Designing a minibinder against TrmO

Our target is the tRNA (N6-threonylcarbamoyladenosine(37)-N6)-methyltransferase TrmO.

Target sequence: MDITYTPIGILHTPFTTPQGMPIQPKGARGVRGELELDPKFEAGLVDIDGFSHLILLYHFHAAGETRLTVTPYLDTASHGVFATRAPARPNSLGLSVVKLVGVRGSVLELEDVDVLDGTPVLDVKPYVPAFDTPVSEVRSGWLEEKGSDAGDARADKRFHEASGPSGASGASE

Starting binder sequence: MKLNKEELKAVLKRALESGASPAEAMDRFFRYFNENYREQAEALDEEEEQELAQELLEVFLEFLEPDQAMQYAISAFFHGV

This is the structural model for those sequences.
């Protein structure tokens, strides 16, 4: 059985051309963008401004062919694609959590946008901690070490080093 | 840090010439890059890391369509892949 979706809108982001692309050590934090919905869906945005964060489901339109394993940047190993968020996957669906900073008709003003300009969006949902954040202990697998190296690595490295067996600082922050 | 960009381009070129798909060529690229540059890349400050990202994007652009090259850079530097 084949499943077909039609995009509800298009993202407009600063990732438009290779020259001057805002790749930063802190990742996409603070990167502004907009989701331009088809105006026929505007009524679906009633009450959306009450949420600070949204989940975007979108299509990686620049993904290459599917791979079931991936070797990440700065990793010592490869991983199964479902243990990653790599774009070249059986169904090239992306998922991002973004900050909602404003609504103008059928346009959502966003922050923390980590997606190519022109990306087709399939759906929008509110981020709700009660639904989306497990109450039980969370483990992040191989990404725990890489996350601290790739994203907010300096802050994460301070916590990592402070809690180590050689904990010379003894500072838990 | 000092990249040998001609050597990095050669990795992609040889993979593609051997019949590898772009995705397989990029997997071989990251294996090579990680083996040879990982420790240096992890020691970079913010400005140096931004320069590295631009240099890698330049290498990707020689062999990939612009939006695909940008997607690999975003994935590497924003998504940990």
């Amino acid at each position: 059985m084949d499943i077909t979706y039609t995009p509800i809108g298009i993202l407009h982001t600063p990732f438009t051309t290779p020259q001057g692309m805002p790749i930063q050590p802190k990742g996409a934090r603070g990167v502004r963008g907009e989701l331009e919905l088809d105006p026929k869906f505007e009524a679906g945005l009633v009450d959306i401004d009450g949420f600070s964060h949204l989940i975007l489901l979108y299509h990686f339109h620049a993904a290459g062919e599917t791979r079931l394993t991936v070797t990440p940047y700065l990793d010592t190993a490869s991983h199964g694609v479902f243990a990653t968020r790599a774009p070249a996957r059986p169904n090239s669906l992306g998922l991002s959590v973004v900050k909602l900073v404003g609504v103008r008709g059928s346009v959502l003003e966003l922050e923390d946008v980590d997606v190519l300009d022109g990306t087709p969006v399939l759906d929008v949902k509110p981020y709700v901690p009660a639904f989306d954040t497990p109450v039980s202990e969370v483990r992040s697998g191989w990404l725990e070490e890489k996350g601290s190296d790739a994203g907010d690595a300096r802050a994460d490295k301070r916590f990592h080093e402070a809690s180590g067996p050689s904990g010379a600082s003894g500072a838990s922050e | 840090m000092k990249l040998n960009k001609e050597e990095l381009k050669a990795v992609l070129k040889r993979a593609l010439e051997s019949g590898a798909s772009p995705a397989e060529a990029m997997d071989r690229f990251f294996r090579y890059f990680n083996e040879n540059y990982r420790e240096q890349a992890e020691a970079l400050d913010e400005e140096e890391e931004q320069e590295l990202a631009q240099e890698l994007l330049e290498v990707f652009l020689e062999f990939l369509e612009p939006d695909q090259a940008m997607q690999y850079a975003i994935s590497a530097f924003f998504h940990g892949v």

All the structures and binding effects here are computed, and only experiments could confirm them.

We begin with two mutations in the binder's helix 4, P66E and M70I. P66 rests on target P18, while M70 lies across target T16 to P18, M21 and L116. Swapping these in is predicted to leave an equally good binder, so the starting design remains our template, the best so far. E66 only grazes the target, but I70 keeps most of methionine's partners, probably because it is also hydrophobic.

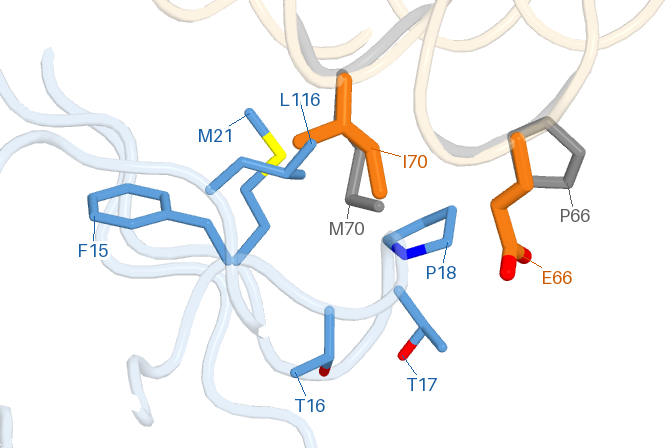
M70I and P66E, with old side chains in gray, new ones in orange, and target F15 to P18, M21 and L116 in blue. The close-ups each come from a single predicted structure, whose polar contacts are dashed; the description keeps to bonds found in a majority of the models.

Next come D67A and Q68F, in helix 4, where D67 touches target A62 and Q68 skims it. What this variant does to predicted binding is essentially nothing. F68 leans on target A62 as A67 loses close contact, suggesting the aspartate is dispensable.

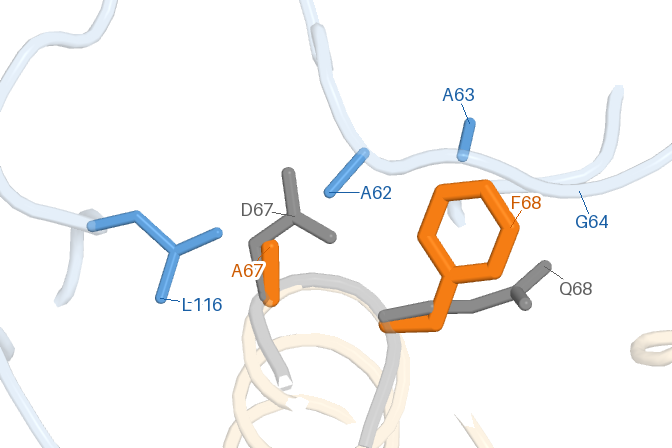
Q68F and D67A beside target A62 to G64 and L116.

Now take A43K and F78Y. A43, in helix 2, has no lasting partner; F78, in helix 4, sits among target F15, I23, G27, A28 and D114. Predicted affinity is higher, and this becomes the template. K43 stays off the interface, while Y78 keeps most ring contacts and hydrogen-bonds to the backbone of target P22 and Q24. The added hydroxyl is the likelier contributor, though it isn't tested alone.

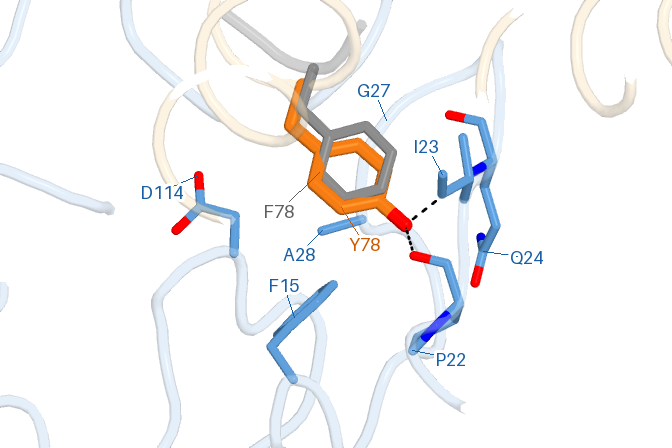
F78Y among target F15, P22 to Q24, G27, A28 and D114.

We then assess E42L, M70I and Y78N. E42, in helix 2, brushes target L74, while M70 and Y78 occupy the sites just described. In the prediction, the binder greatly underperforms the template. N78 bonds to the backbone of target Q24 but gives up the ring's contacts. Since M70I was tolerated earlier, the missing ring is the main suspect.

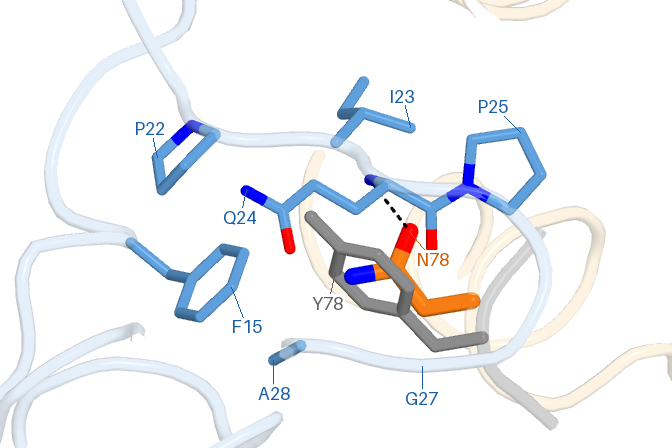
Y78N with target F15, P22 to P25, G27 and A28.

Consider Q54Y and A76W. Q54, in helix 3, grazes target I23, and A76, in helix 4, meets target Y73. After these mutations, the modelled binder holds on far more loosely than the template. Y54 gains a bond to the backbone of target M21, and W76 still meets target Y73, but binder F77 loses that tyrosine. The bulky tryptophan may be crowding out its neighbour.

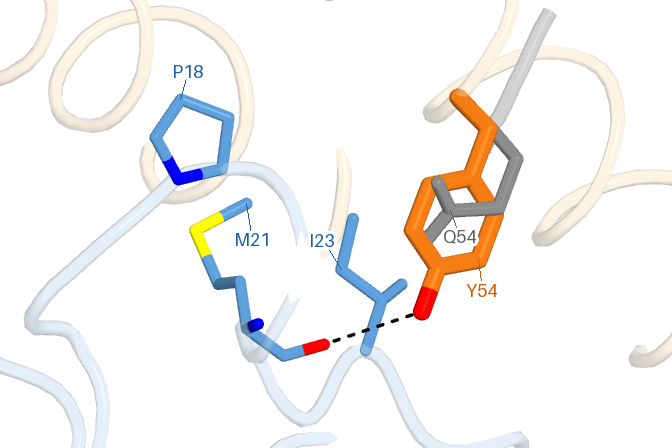
Q54Y near target P18, M21 and I23.

Our next variant combines N34D, A53G and Y78N. N34, in helix 2, bonds to the backbone of target P72, L74 and D75; A53, in helix 3, touches target I23, as does Y78. This variant should, by computation, bind far less tightly than the template. The ring is gone again, G53 hardly reaches the target, and D34 shifts its backbone bonds to target D75 and T76, plausibly because aspartate lacks asparagine's hydrogen-bond donor.

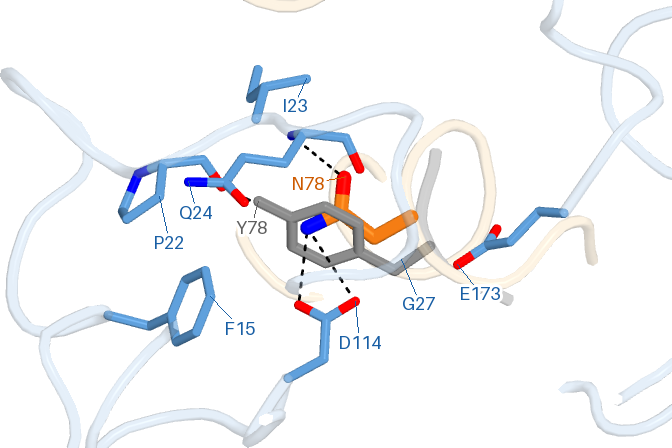
Y78N alongside target F15, P22 to Q24, G27 and D114.

In helix 2, we try P22H and F30I. P22 skims target E65, and F30 lies against target Y73. Swapping these in is expected to leave the binder about as good as the template. H22 finds no stable partner and I30 moves to target T71. Binder L56 now meets target Y73, which may compensate.

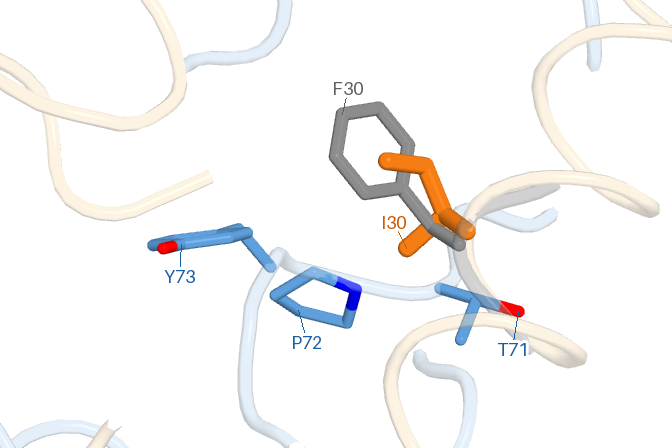
F30I next to target T71, P72 and Y73.

S21G and P22A sit where a loop enters helix 2. S21 hydrogen-bonds to target E65, which P22 only brushes. What this variant does to predicted binding is improve it, and both mutations join the template. The serine's bond disappears, but binder A22 and E24 gain backbone hydrogen bonds to target E65. Unlike proline, alanine has a backbone NH, so the helix's first turn probably cradles that acid better.

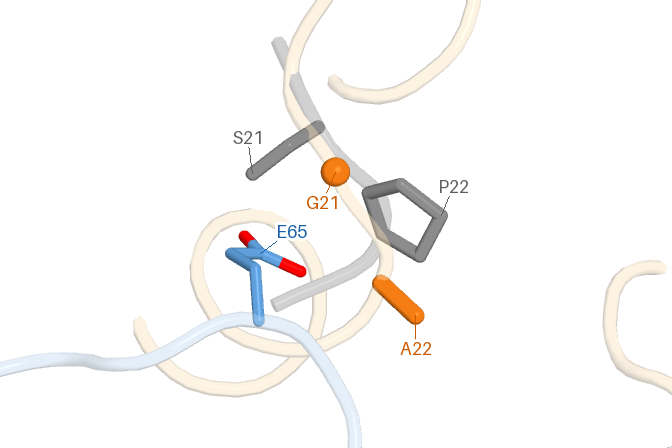
S21G and P22A with target E65.

Now we try D27E and D67W. D27, in helix 2, forms a salt bridge with target R67 and bonds to target T71; D67 touches target L116. Predicted affinity is lower than the template's. W67 reaches additional residues, while E27 keeps its hydrogen bonds but loses the salt bridge. The longer acid may place its charge less well.

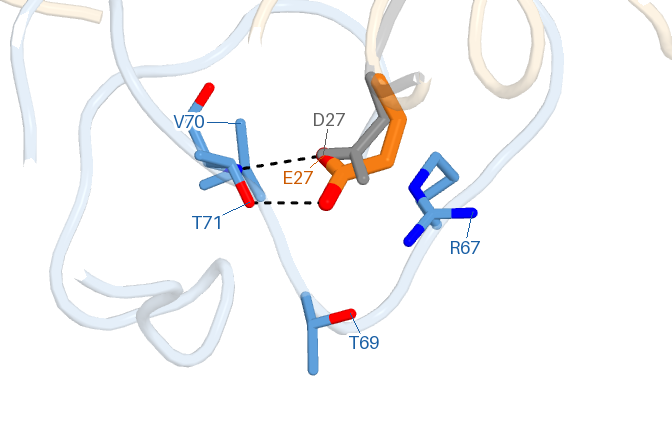
D27E beside target R67 and T69 to T71.

Next we assess E42R, P66E and D67P. E42 and P66 lightly touch target L74 and P18, respectively, and D67 rests on target L116. The modelled binder falls far short of the template. R42 gains a salt bridge with target D149 and E66 settles against target P18, yet binder H79 loses a hydrogen bond to target D114. Proline at 67 may disturb how helix 4 sits.

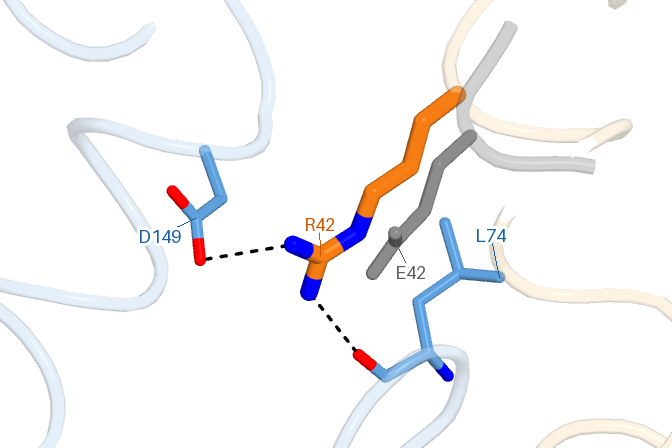
E42R with target L74 and D149.

E42R and P66E return, now with L61A, which shortens a helix 3 leucine lying against target P18. After these mutations, the binder is predicted to hold on more tightly, and all three enter the template. R42 pairs with target D152, while A61 and E66 both contact target P18. The new charge pairing may help. The contrast with the previous variant could reflect keeping D67, adding L61A, or both.

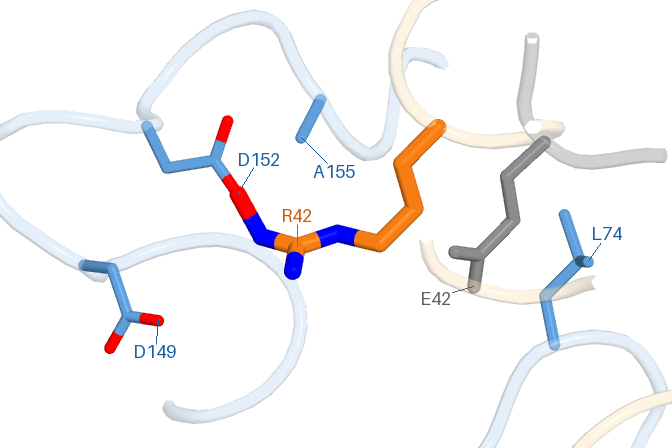
E42R near target L74, D149, D152 and A155.

Take E46N, I74Q and H79M. E46, in helix 3, pairs with target K26; I74, in helix 4, touches target F15 and L116; and H79, in the tail loop, hydrogen-bonds to target D114. This variant is expected to bind far less tightly than the template. N46 loses the salt bridge, M79 leaves its partner, and Q74 trades its hydrophobic neighbours for target M21 and the D114 backbone. Any of these could be costly.

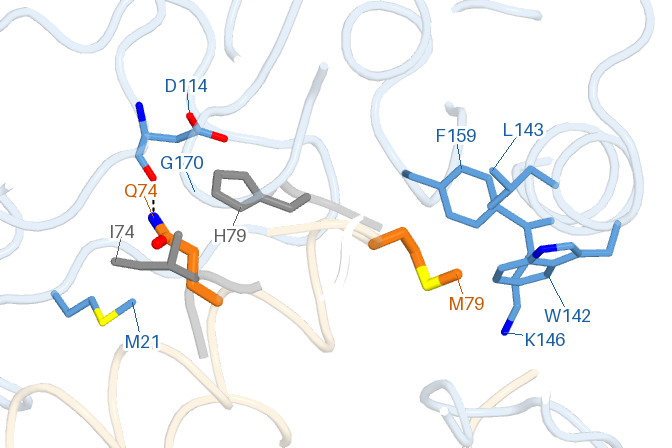
H79M and I74Q with target M21, D114, W142 and L143.

F33Y and F77D change rings in helices 2 and 4 that both touch target Y73. Swapping them in is predicted to leave a much weaker binder. Y33 keeps its contacts, but D77 abandons the tyrosine and only grazes target I23, Q24 and G27. A small charged group probably cannot replace that aromatic surface.

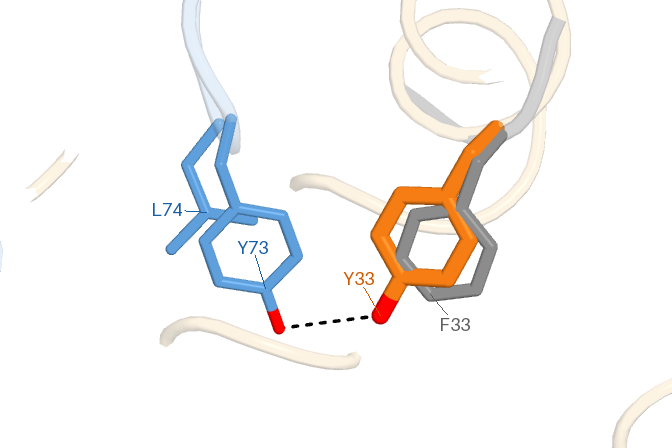
F33Y beside target Y73 and L74.

M70I, S75A and Y78F all fall in helix 4. M70 covers target F15 to P18, S75 touches target P87, and Y78 bonds to the backbone of target P22. The computed effect on binding is a sharp reduction. No reliable bound arrangement emerges, so contacts cannot explain it, though phenylalanine lacks the hydroxyl that seemed useful earlier.

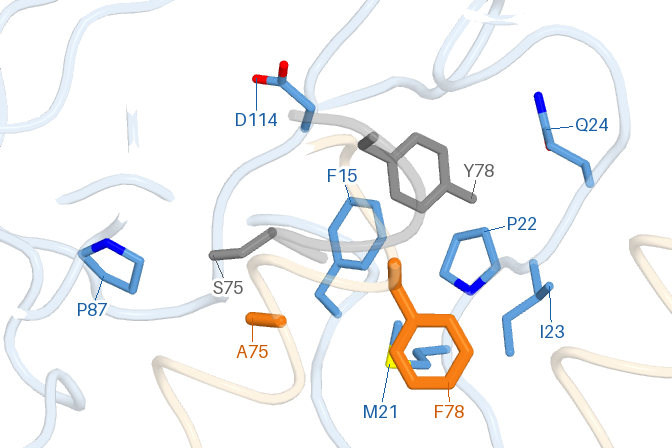
Y78F and S75A, laid onto the template's pose, near target F15, M21 to Q24, P87 and D114.

Now consider D27E, M70W and F77Y. D27 pairs with target R67, M70 lies between target M21 and L116, and F77 meets target Y73. Predicted affinity is far lower than the template's. E27 again loses the salt bridge, W70 exchanges target M21 for I23, and Y77 moves to target I23 and K26. The larger side chains may shift the fit, though we cannot separate their effects.

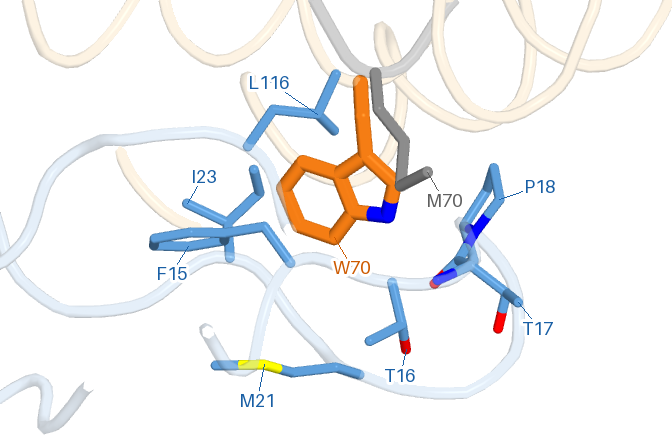
M70W among target F15 to P18, M21, I23 and L116.

We assess D67A, M70I and Q71E, in helix 4. D67 skims target L116, M70 contacts it, and Q71 lies against target F60, P87 and L116. In the prediction, the binder underperforms the template. Local contacts largely survive, but binder H79 loses its bond to the backbone of target D114. Since D67A and M70I were tolerated before, suspicion falls on E71's charge in hydrophobic surroundings.

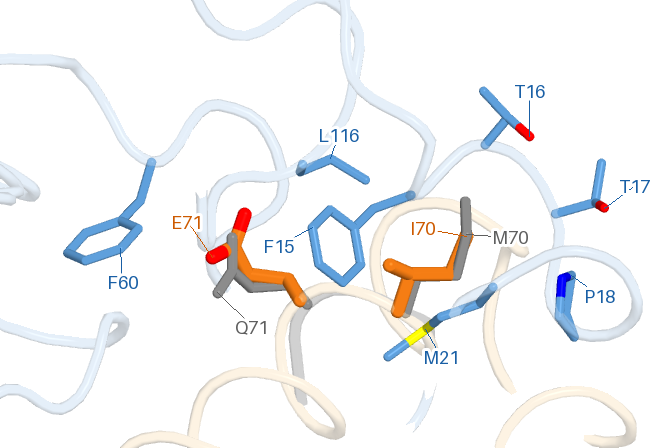
M70I and Q71E with target F15 to P18, M21, F60 and L116.

Then come D45Y and A61W. D45, in the loop before helix 3, grazes target K157, and A61 touches target P18. After these mutations, the modelled binder holds on far more loosely than the template. Its placement is too uncertain to read contacts from, so crowding by tryptophan is only a guess.

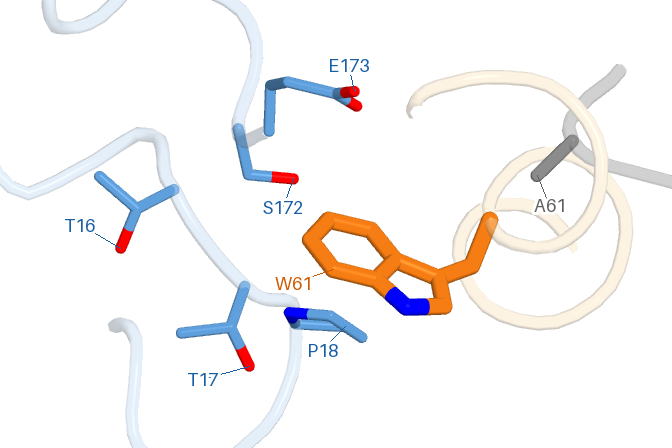
A61W near target T16 to P18, S172 and E173.

The best design therefore carries S21G, P22A, E42R, A43K, L61A, P66E and F78Y. It is predicted to bind far better than the start, with a confidently modelled interface.

Final binder sequence: MKLNKEELKAVLKRALESGAGAAEAMDRFFRYFNENYREQARKLDEEEEQELAQELLEVFAEFLEEDQAMQYAISAFYHGV

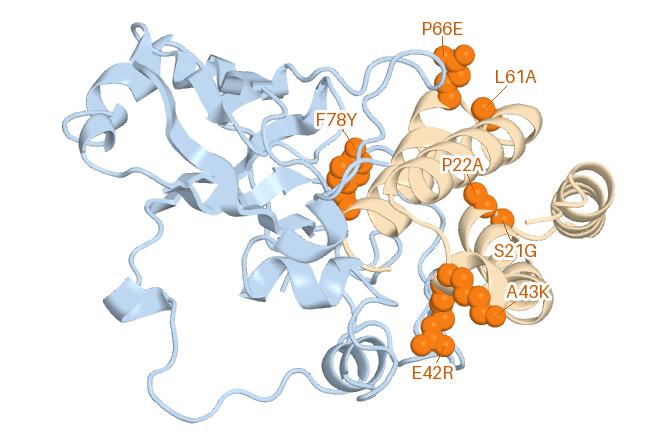
The whole final complex, with the target pale blue, the binder pale orange and side chains that differ from the start as orange spheres.

So what does TrmO want from a binder? Along helix 4, the predictions favor medium-sized hydrophobic side chains at 70 and 74 against target F15 and L116, neutral glutamine at 71, and a small residue at 76 beside phenylalanine at 77, both facing target Y73. They favor tyrosine at 78, offering a ring and a hydrogen bond to the target backbone, followed by histidine for target D114.

Along helix 2, they favor free backbone NH groups around 22 for target E65, aspartate at 27 for target R67 and T71, asparagine at 34 for the target backbone, and possibly arginine at 42 for target D152. They argue against losing the rings at 77 and 78, tryptophan at 61, 70 or 76, proline at 67, and negative charge at 71. Because the mutations came in groups, each of these preferences remains an inference.